User: Which surface of the target, a RidA family protein from Bacteroidota, does this antibody Fv cover?

Target: METQKKDTQAHGMPWEAQYGYAQGLKQDGTVWLSGQLGHDEHGTVVGDMETQMRQTYANIRKLLVGFDMTMGDVVDEVVFVLDIDTAFTARQKLGREVYPDPMQVPSTMIGVAGLGLPDALVEIKVVAKKPNGASS

Starting Fv: VH: QVQLVQSGAEVKKPGASVKVSCKASGYISTSYSTNWMRQAPGQGLEWMGWISEYFDTITYADKFQGRVTFTLDTSISTAYMELSRLRSDDTAVYYCARPSDDYDDAFEYWGQGTLVTVSS VL: DVVMTQSPLSLPVTLGQPASISCRSSQSLLTIDGKNYLHWYLQKPGQSPQLLIYLASNRASGVPDRFSGSGSGTDFTLKISRVEAEDVGVYYCMQALFLPDTFGQGTKLEIK

A model of the two together, with the target as the first chain:
Amino acid sequence: METQKKDTQAHGMPWEAQYGYAQGLKQDGTVWLSGQLGHDEHGTVVGDMETQMRQTYANIRKLLVGFDMTMGDVVDEVVFVLDIDTAFTARQKLGREVYPDPMQVPSTMIGVAGLGLPDALVEIKVVAKKPNGASS
Amino acid sequence: QVQLVQSGAEVKKPGASVKVSCKASGYISTSYSTNWMRQAPGQGLEWMGWISEYFDTITYADKFQGRVTFTLDTSISTAYMELSRLRSDDTAVYYCARPSDDYDDAFEYWGQGTLVTVSS
Amino acid sequence: DVVMTQSPLSLPVTLGQPASISCRSSQSLLTIDGKNYLHWYLQKPGQSPQLLIYLASNRASGVPDRFSGSGSGTDFTLKISRVEAEDVGVYYCMQALFLPDTFGQGTKLEIK
């Protein structure tokens, strides 16, 4: 019995195989990303809320490119943060740069007690979808 | 140390197009947006929009939507603003500007300005 | 769009005397993290604008301490404690919280 492999993407970080998960998955024109953190190419998280959030959105964009998608294809985001006060303004300002039209992106911000990496201040989960479902 | 150097002054006829360049030097990061402003003679500053290399996004102010195009040539660190179907009231000095890490989103770096004169 | 209203639009000042410029925003620029996204620029005659004050009250590097910014929410003030000849030019406030970014009309400071 063979299980059909799904279309997935990764950043290539050591914890992906160790923990056991995909950074992103595409099925039927929809892409789900795992919550993304503001790590650099070496897996290190540094900086304040805005710096981490900018890097988090860059990591999201990198995964979407692997699926032939752009930030304009994001249809939902959930923003998990340690401190809402600093995150709210950072998100408001970054959203106007990150998204072609921020008013086309549903957004939820939630304050949390902790995140999965030390020093992480923000984690962002998105769903992306092309408007075309014709190949269904 | 960042410098923004813009292309030289231009004289255009109504209905033509103009393309202003803005070359960045002394800075290798692609993380900041290039903003475009204009200033008509004797008037104040007006924001036209911005382009982000880092996220590959563009925003045009509504007034210019459909007539302005922002592009980038990252190989030479140069941003471009093209304004089409020029009218006499497009006569202005056009500026590029960028923020830095030091001052939040305030524009620390400004080009020297490019005078575009539209006359028949 | 957020409307930025400066007062006065023309400001003749005697050398060595103080100057004060008001900027009012049609919407609050105060965020929940306590910052006000209001910036001040000076455009000297024949030059590009230069940053003076960021986030309402912080001087950019190299700006003399005779310049100070204050205010919160919708009402902001730029003060020059002792005007010098090099302070001549047009002063602009700008809000950077709501798209599109918008400027005040400008205040032209002249030595009388």
């Amino acid at each position: 019995m063979e299980t059909q492999k799904k279309d997935t993407q990764a950043h290539g970080m050591p914890w992906e195989a160790q923990y056991g998960y995909a950074q992103g998955l595409k099925q039927d024109g929809t892409v789900w990303l795992s919550g993304q953190l503001g790590h650099d190419e070496h897996g290190t998280v540094v900086g304040d809320m805005e710096t981490q959030m900018r890097q988090t959105y860059a990591n999201i964009r990198k995964l979407l490119v692997g699926f032939d998608m752009t930030m304009g294809d994001v249809v939902d985001e959930v923003v998990f943060v340690l401190d809402i006060d600093t995150a709210f303004t950072a998100r408001q300002k970054l959203g106007r740069e990150v998204y072609p039209d921020p008013m086309q992106v549903p957004s939820t911000m939630i304050g949390v007690a902790g995140l999965g990496l030390p020093d992480a201040l923000v984690e962002i989960k998105v769903v992306a979808k092309k408007p075309n479902g014709a190949s269904s | 140390q960042v410098q923004l150097v813009q292309s030289g002054a231009e004289v255009k006829k109504p209905g033509a197009s103009v393309k202003v360049s803005c070359k960045a030097s002394g800075y290798i990061s692609t993380s900041y947006s290039t903003n475009w402003m204009r200033q008509a003679p004797g008037q104040g500053l007006e924001w036209m929009g911005w382009i982000s290399e880092y996220f590959d996004t563009i925003t045009y102010a509504d007034k210019f939507q459909g007539r302005v195009t922002f592009t980038l040539d990252t190989s030479i660190s140069t941003a471009y603003m093209e304004l089409s179907r020029l009218r006499s009231d497009d006569t202005a000095v056009y500026y590029c500007a960028r923020p830095s890490d030091d001052y939040d989103d305030a524009f620390e770096y400004w080009g020297q300005g490019t005078l575009v004169t539209v006359s028949s | 769009d957020v409307v930025m209203t400066q007062s006065p639009l023309s400001l003749p000042v005697t050398l060595g005397q103080p100057a004060s410029i008001s900027c009012r925003s049609s919407q609050s620029l105060l965020t929940i993290d306590g910052k006000n996204y209001l910036h001040w620029y000076l455009q000297k005659p024949g030059q590009s604008p230069q940053l003076l004050i960021y986030l309402a009250s912080n001087r950019a590097s190299g700006v003399p301490d005779r310049f100070s910014g204050s205010g919160s929410g919708t009402d902001f003030t730029l003060k020059i404690s002792r005007v010098e000849a090099e302070d001549v030019g047009v002063y602009y406030c700008m809000q950077a919280l709501f798209l599109p970014d918008t400027f005040g009309q400008g205040t032209k400071l002249e030595i009388k």

Advisor: It covers a mostly helical patch. The heavy chain's CDR-H2 lies against target R54, Y57, A58, E97 and V98, while the light chain's CDR-L1 meets target D85, F88 and T89. Both chains reach the target's positively charged K93 and R96. Numbering runs sequentially along each chain and follows no antibody scheme.

Every structure and outcome here is computed, with none measured in an assay. Each mutant is compared with the incumbent, the best design up to that point.

User: Is heavy T57Y an upgrade over the starting design?

Advisor: No, it's a predicted downgrade. Heavy T57, in CDR-H2, hydrogen-bonds to the backbone of target E97 and rests against target P100. With tyrosine there is no reliable pose to inspect, but a large ring probably cannot reproduce threonine's short reach to that backbone. The threonine stays.

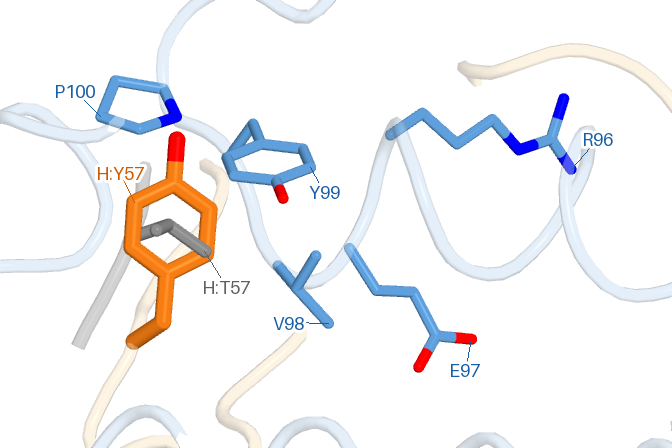
Heavy T57Y, with the old side chain in gray, the new one in orange, and target residues including E97 and P100 in blue. The close-ups each come from a single predicted structure, whose polar contacts are dashed; the discussion ignores those that don't recur across predictions.

User: In the model, does heavy D105E tighten or loosen the complex?

Advisor: Neither; predicted binding is about the same. Heavy D105, in CDR-H3, forms a salt bridge with target K93, whereas the longer glutamate pairs with target R96. Among other shifts, heavy D56 gains a salt bridge to target R61, and heavy S31 loses its backbone hydrogen bond to target R54. The gains and losses seem to cancel, and the starting design remains the incumbent.

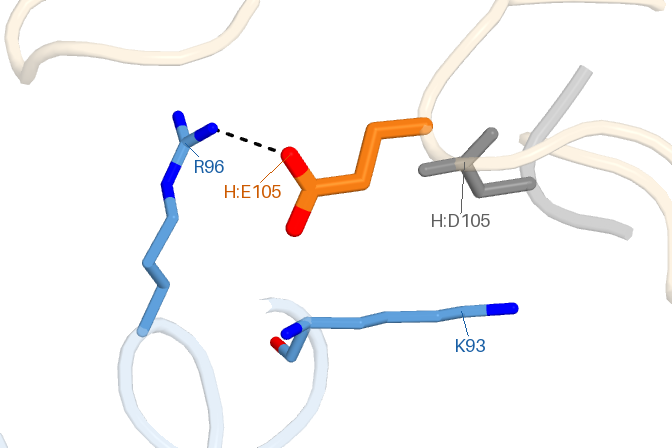
Heavy D105E beside target K93 and R96.

User: Evaluate light A96D against the incumbent.

Advisor: It probably outperforms it by a wide margin. Light A96, in CDR-L3, makes only a backbone hydrogen bond to target R96. Aspartate keeps that bond and adds both a backbone hydrogen bond and a salt bridge to target K93. Placing a negative charge by this basic pair appears to far outweigh the loss of heavy F55's contact with target R54. The swap is carried forward.

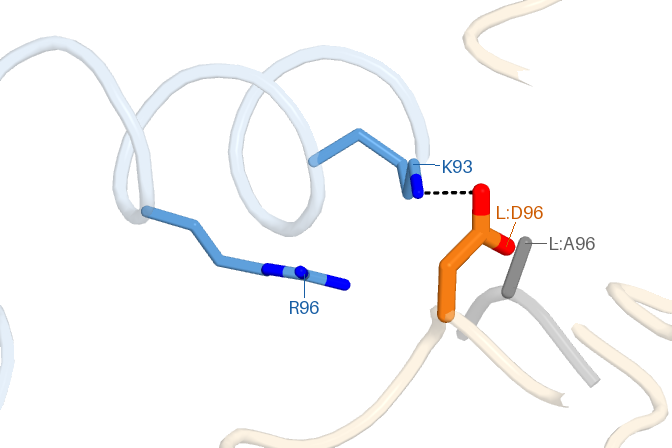
Light A96D with target K93 and R96.

User: Is light L97Q an upgrade over that new incumbent?

Advisor: No, the prediction is a steep downgrade. Light L97, also in CDR-L3, sits against target Q92. The glutamine mutant cannot be placed with confidence, so its contacts are unknown. Leucine's nonpolar surface may help seat the loop in a way that a flexible amide does not. The swap is dropped.

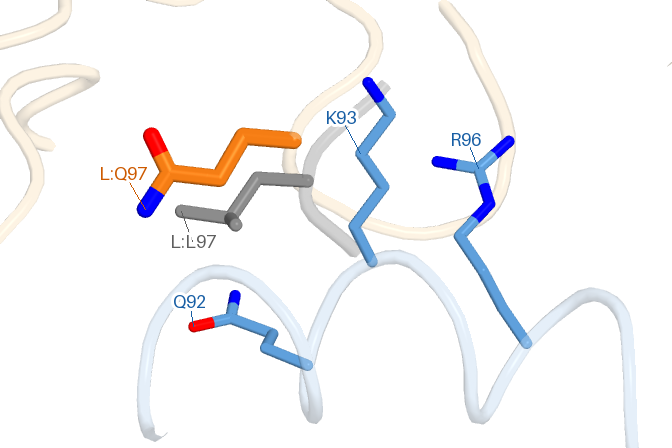
Light L97Q near target Q92, K93 and R96.

User: Does heavy F55N tighten or loosen the modelled complex?

Advisor: It loosens it greatly in the model. Heavy F55, in CDR-H2, nestles against target Y57, E97 and V98 and makes a backbone hydrogen bond to target R61. No dependable pose emerges for the mutant. Small, polar asparagine is presumably a poor substitute on this largely hydrophobic spot, and phenylalanine is kept.

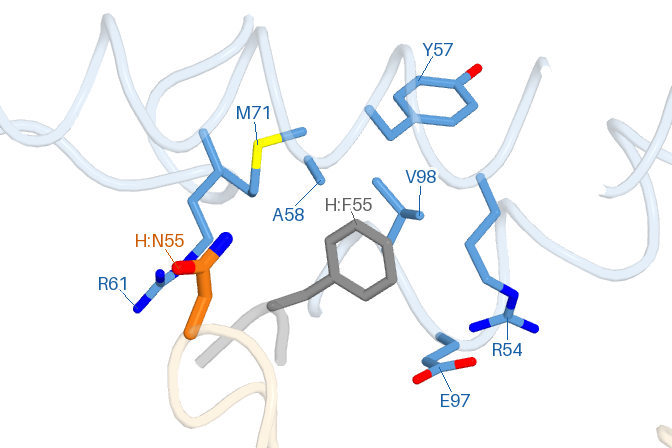
Heavy F55N laid onto the earlier design's pose, among target Y57, R61, E97 and V98.

User: How do heavy S31E, light L97Y and light D101W together compare with the incumbent?

Advisor: They probably underperform it. Heavy E31, in CDR-H1, retains serine's backbone hydrogen bond to target R54. Light Y97 lies against target Q92 as leucine does, with a backbone hydrogen bond to target R96. Light D101, in CDR-L3, has a salt bridge to target R96, which the tryptophan merely grazes.

Light D96 also loses both of its bonds to target K93. Poorer pairing with the two basic residues is a plausible cause, though no single swap can be blamed. None is kept.

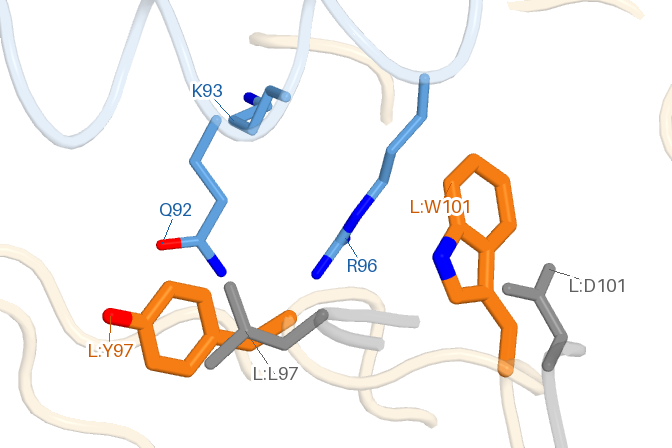
Light L97Y and D101W with target Q92, K93 and R96.

User: Is the combination of light T31H, I32F and D96E an upgrade?

Advisor: No, it's a large computed downgrade. In CDR-L1, light T31 contacts target T89 and light I32 contacts target D85 and F88, while in CDR-L3 light D96 pairs with target K93. All three replacements are bigger, so crowding is possible, but the mutant's placement is too uncertain to show it, and the effects cannot be separated. The incumbent stands.

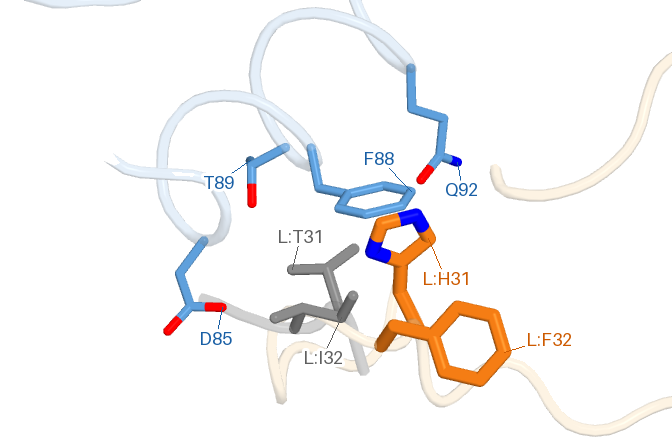
Light I32F and T31H by target D85, F88, T89 and Q92.

User: Does light D96Y tighten or loosen the complex?

Advisor: It is predicted to loosen it sharply. Aspartate's salt bridge to target K93 and its backbone hydrogen bonds to target K93 and R96 all disappear, and tyrosine only brushes R96. Both alanine and tyrosine fall far behind aspartate here, which suggests that the charge matters more than filling space. Light D96 stays.

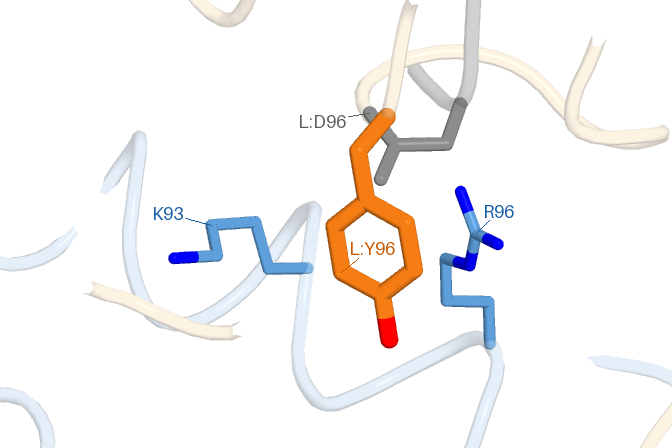
Light D96Y next to target K93 and R96.

User: Evaluate heavy I58P with light D33R and light F98W.

Advisor: This mutant probably falls far short of the incumbent. Heavy I58, in CDR-H2, has only marginal contact with target P100, as does light F98, in CDR-L3, with target Q92 and R96. Light D33, in CDR-L1, lies against target T89 and hydrogen-bonds to it.

The mutant has no trustworthy pose. Proline could distort its loop, arginine reverses a charge, and tryptophan adds bulk, so any of them might contribute. All three are discarded.

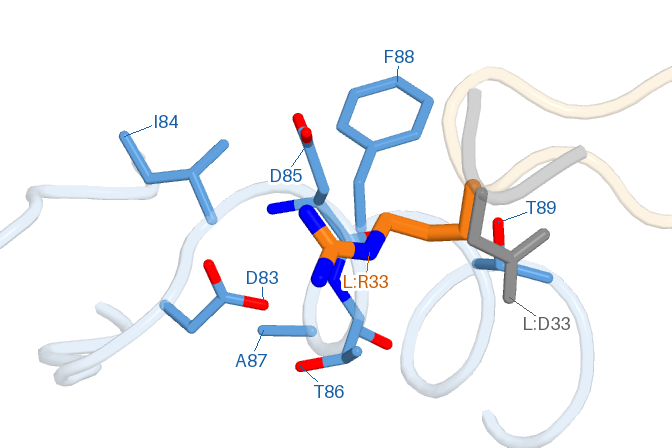
Light D33R laid onto the earlier design's pose, near target D85, T86 and T89.

User: Is heavy F55L an upgrade?

Advisor: No, it's an expected downgrade. Leucine keeps the contacts with target Y57 and V98 and the backbone hydrogen bond to target R61. It also leans on target A58, R61 and M71, but gives up target E97. Its neighbours shift too: heavy D56 gains a salt bridge to target R61, for example, while heavy S31 loses its bond to target R54.

These mixed changes do not clearly explain the result. Since leucine costs less than asparagine, the site seems to favor a hydrophobic side chain, with the aromatic ring fitting best. Heavy F55 remains.

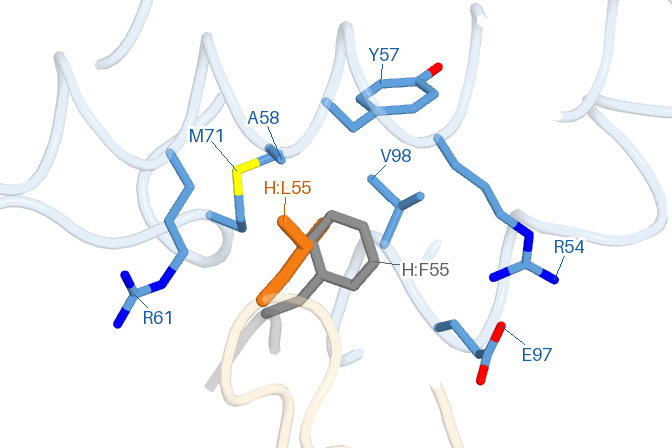
Heavy F55L among target Y57, A58, R61, M71, E97 and V98.

User: In the model, does heavy Y54L tighten or loosen the complex?

Advisor: It tightens the modelled complex. Heavy Y54, in CDR-H2, touches target A58 and makes a backbone hydrogen bond to target R61. Leucine preserves both and also settles against target R54, while light D33 picks up contact with target D85. The compact, nonpolar side chain may fit better along the arginine's hydrocarbon stem. This mutant becomes the incumbent.

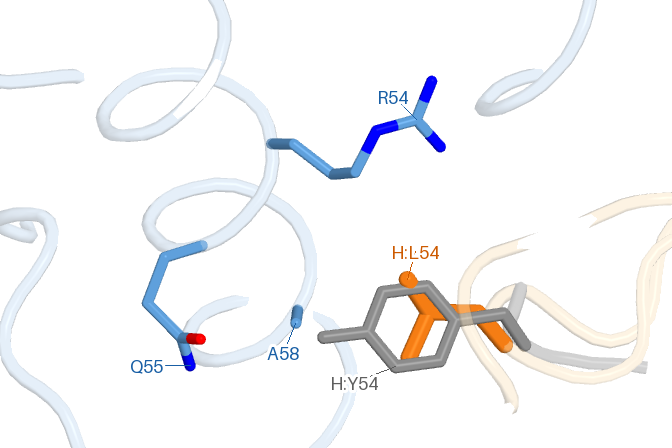
Heavy Y54L with target R54, Q55 and A58.

User: How does a mutant with heavy S33P, heavy D56Q and light I32T compare?

Advisor: It probably outperforms the incumbent. In CDR-H1, heavy S33 hardly reaches target E97, whereas proline rests against it. Heavy position 56, in CDR-H2, only skims target R61 with either residue. Light T32 gives up isoleucine's contact with target F88 but stays against target D85 and hydrogen-bonds to its backbone.

Light D33 loses its hydrogen bond to target T89 and its packing against target D85, but gains a bond between its own backbone and that of D85. Light L97 adds a backbone hydrogen bond to target Q92. The new packing and bonds may both help, though the credit belongs to the set. All three swaps are carried forward.

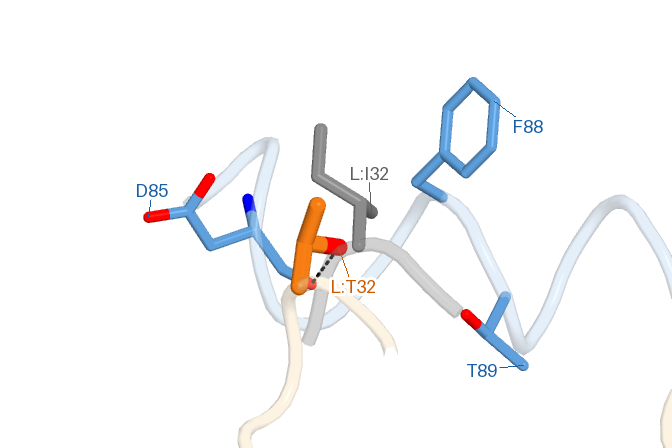
Light I32T beside target D85, F88 and T89.

User: Is heavy S31D an upgrade?

Advisor: No, it's predicted to be a sideways move. Aspartate makes the same backbone hydrogen bond to target R54 as serine, and no salt bridge forms. Glutamate also keeps that bond, so the contact seems to depend little on the side chain. Serine stays.

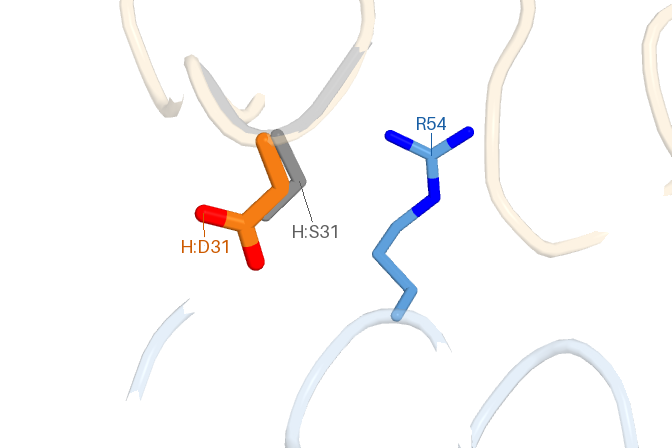
Heavy S31D next to target R54.

User: Does heavy L54R tighten or loosen the complex?

Advisor: It loosens the computed complex severely. Arginine keeps leucine's contact with target A58 and adds a hydrogen bond to target Q55 and a backbone one to target R61. Elsewhere, light D33 gains contact with target T86 and T89, light L97 loses its backbone bond to target R96, and heavy D104 comes near the like-charged target E50.

The contacts alone hardly explain so large a drop. A positive charge may be unwelcome close to target R54 and R61, whatever bonds it adds. Leucine is retained.

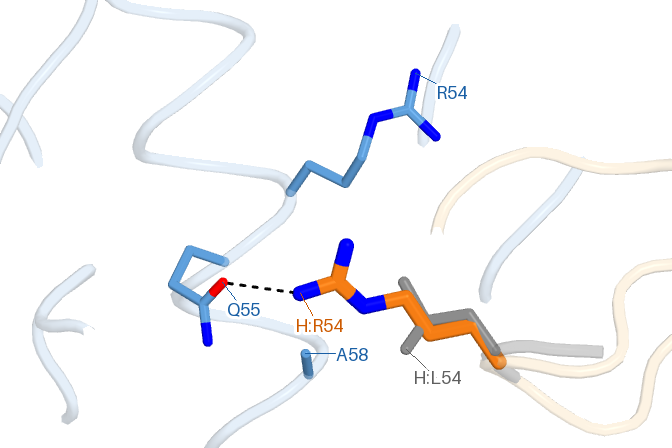
Heavy L54R with target R54, Q55 and A58.

User: Which design ranks highest overall?

Advisor: The one carrying heavy S33P, Y54L and D56Q with light I32T and A96D. It is predicted to bind far better than the start, and its interface is modelled with confidence.

Its sequence: VH: QVQLVQSGAEVKKPGASVKVSCKASGYISTSYPTNWMRQAPGQGLEWMGWISELFQTITYADKFQGRVTFTLDTSISTAYMELSRLRSDDTAVYYCARPSDDYDDAFEYWGQGTLVTVSS VL: DVVMTQSPLSLPVTLGQPASISCRSSQSLLTTDGKNYLHWYLQKPGQSPQLLIYLASNRASGVPDRFSGSGSGTDFTLKISRVEAEDVGVYYCMQDLFLPDTFGQGTKLEIK

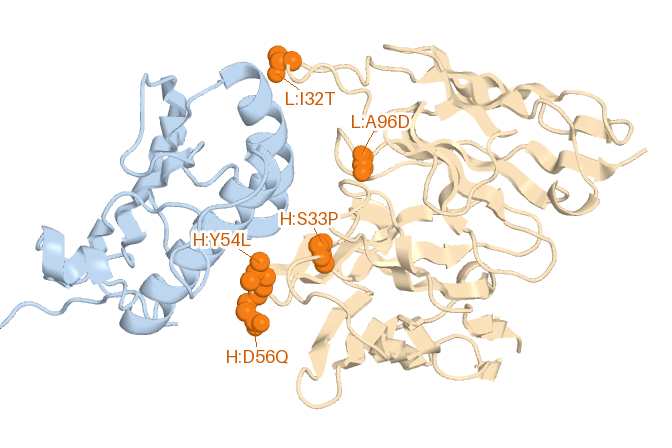
The whole final complex, with the target in pale blue, the binder in pale orange, and side chains that differ from the start as orange spheres.

User: What does this target want from a binder?

Advisor: The predictions favor acidic side chains facing target K93 and R96, most clearly aspartate at light 96. Heavy 105 accepts either aspartate or glutamate. Around target Y57, A58 and V98, they favor hydrophobic residues, with leucine at heavy 54 and phenylalanine at heavy 55.

Heavy W50, S52 and T57 surround target E97, and light L97 holds its loop by target Q92 and R96. Of these, heavy T57 and light L97 each beat a single replacement, while the other two are untested. Heavy P33 and light T32 are favored only as part of a set with heavy Q56, and heavy 31 takes serine or aspartate about equally well.

The predictions argue against arginine at heavy 54, a small polar residue at heavy 55, tyrosine at heavy 57 or light 96, glutamine at light 97, and combinations that break the salt bridges to the target's basic pair.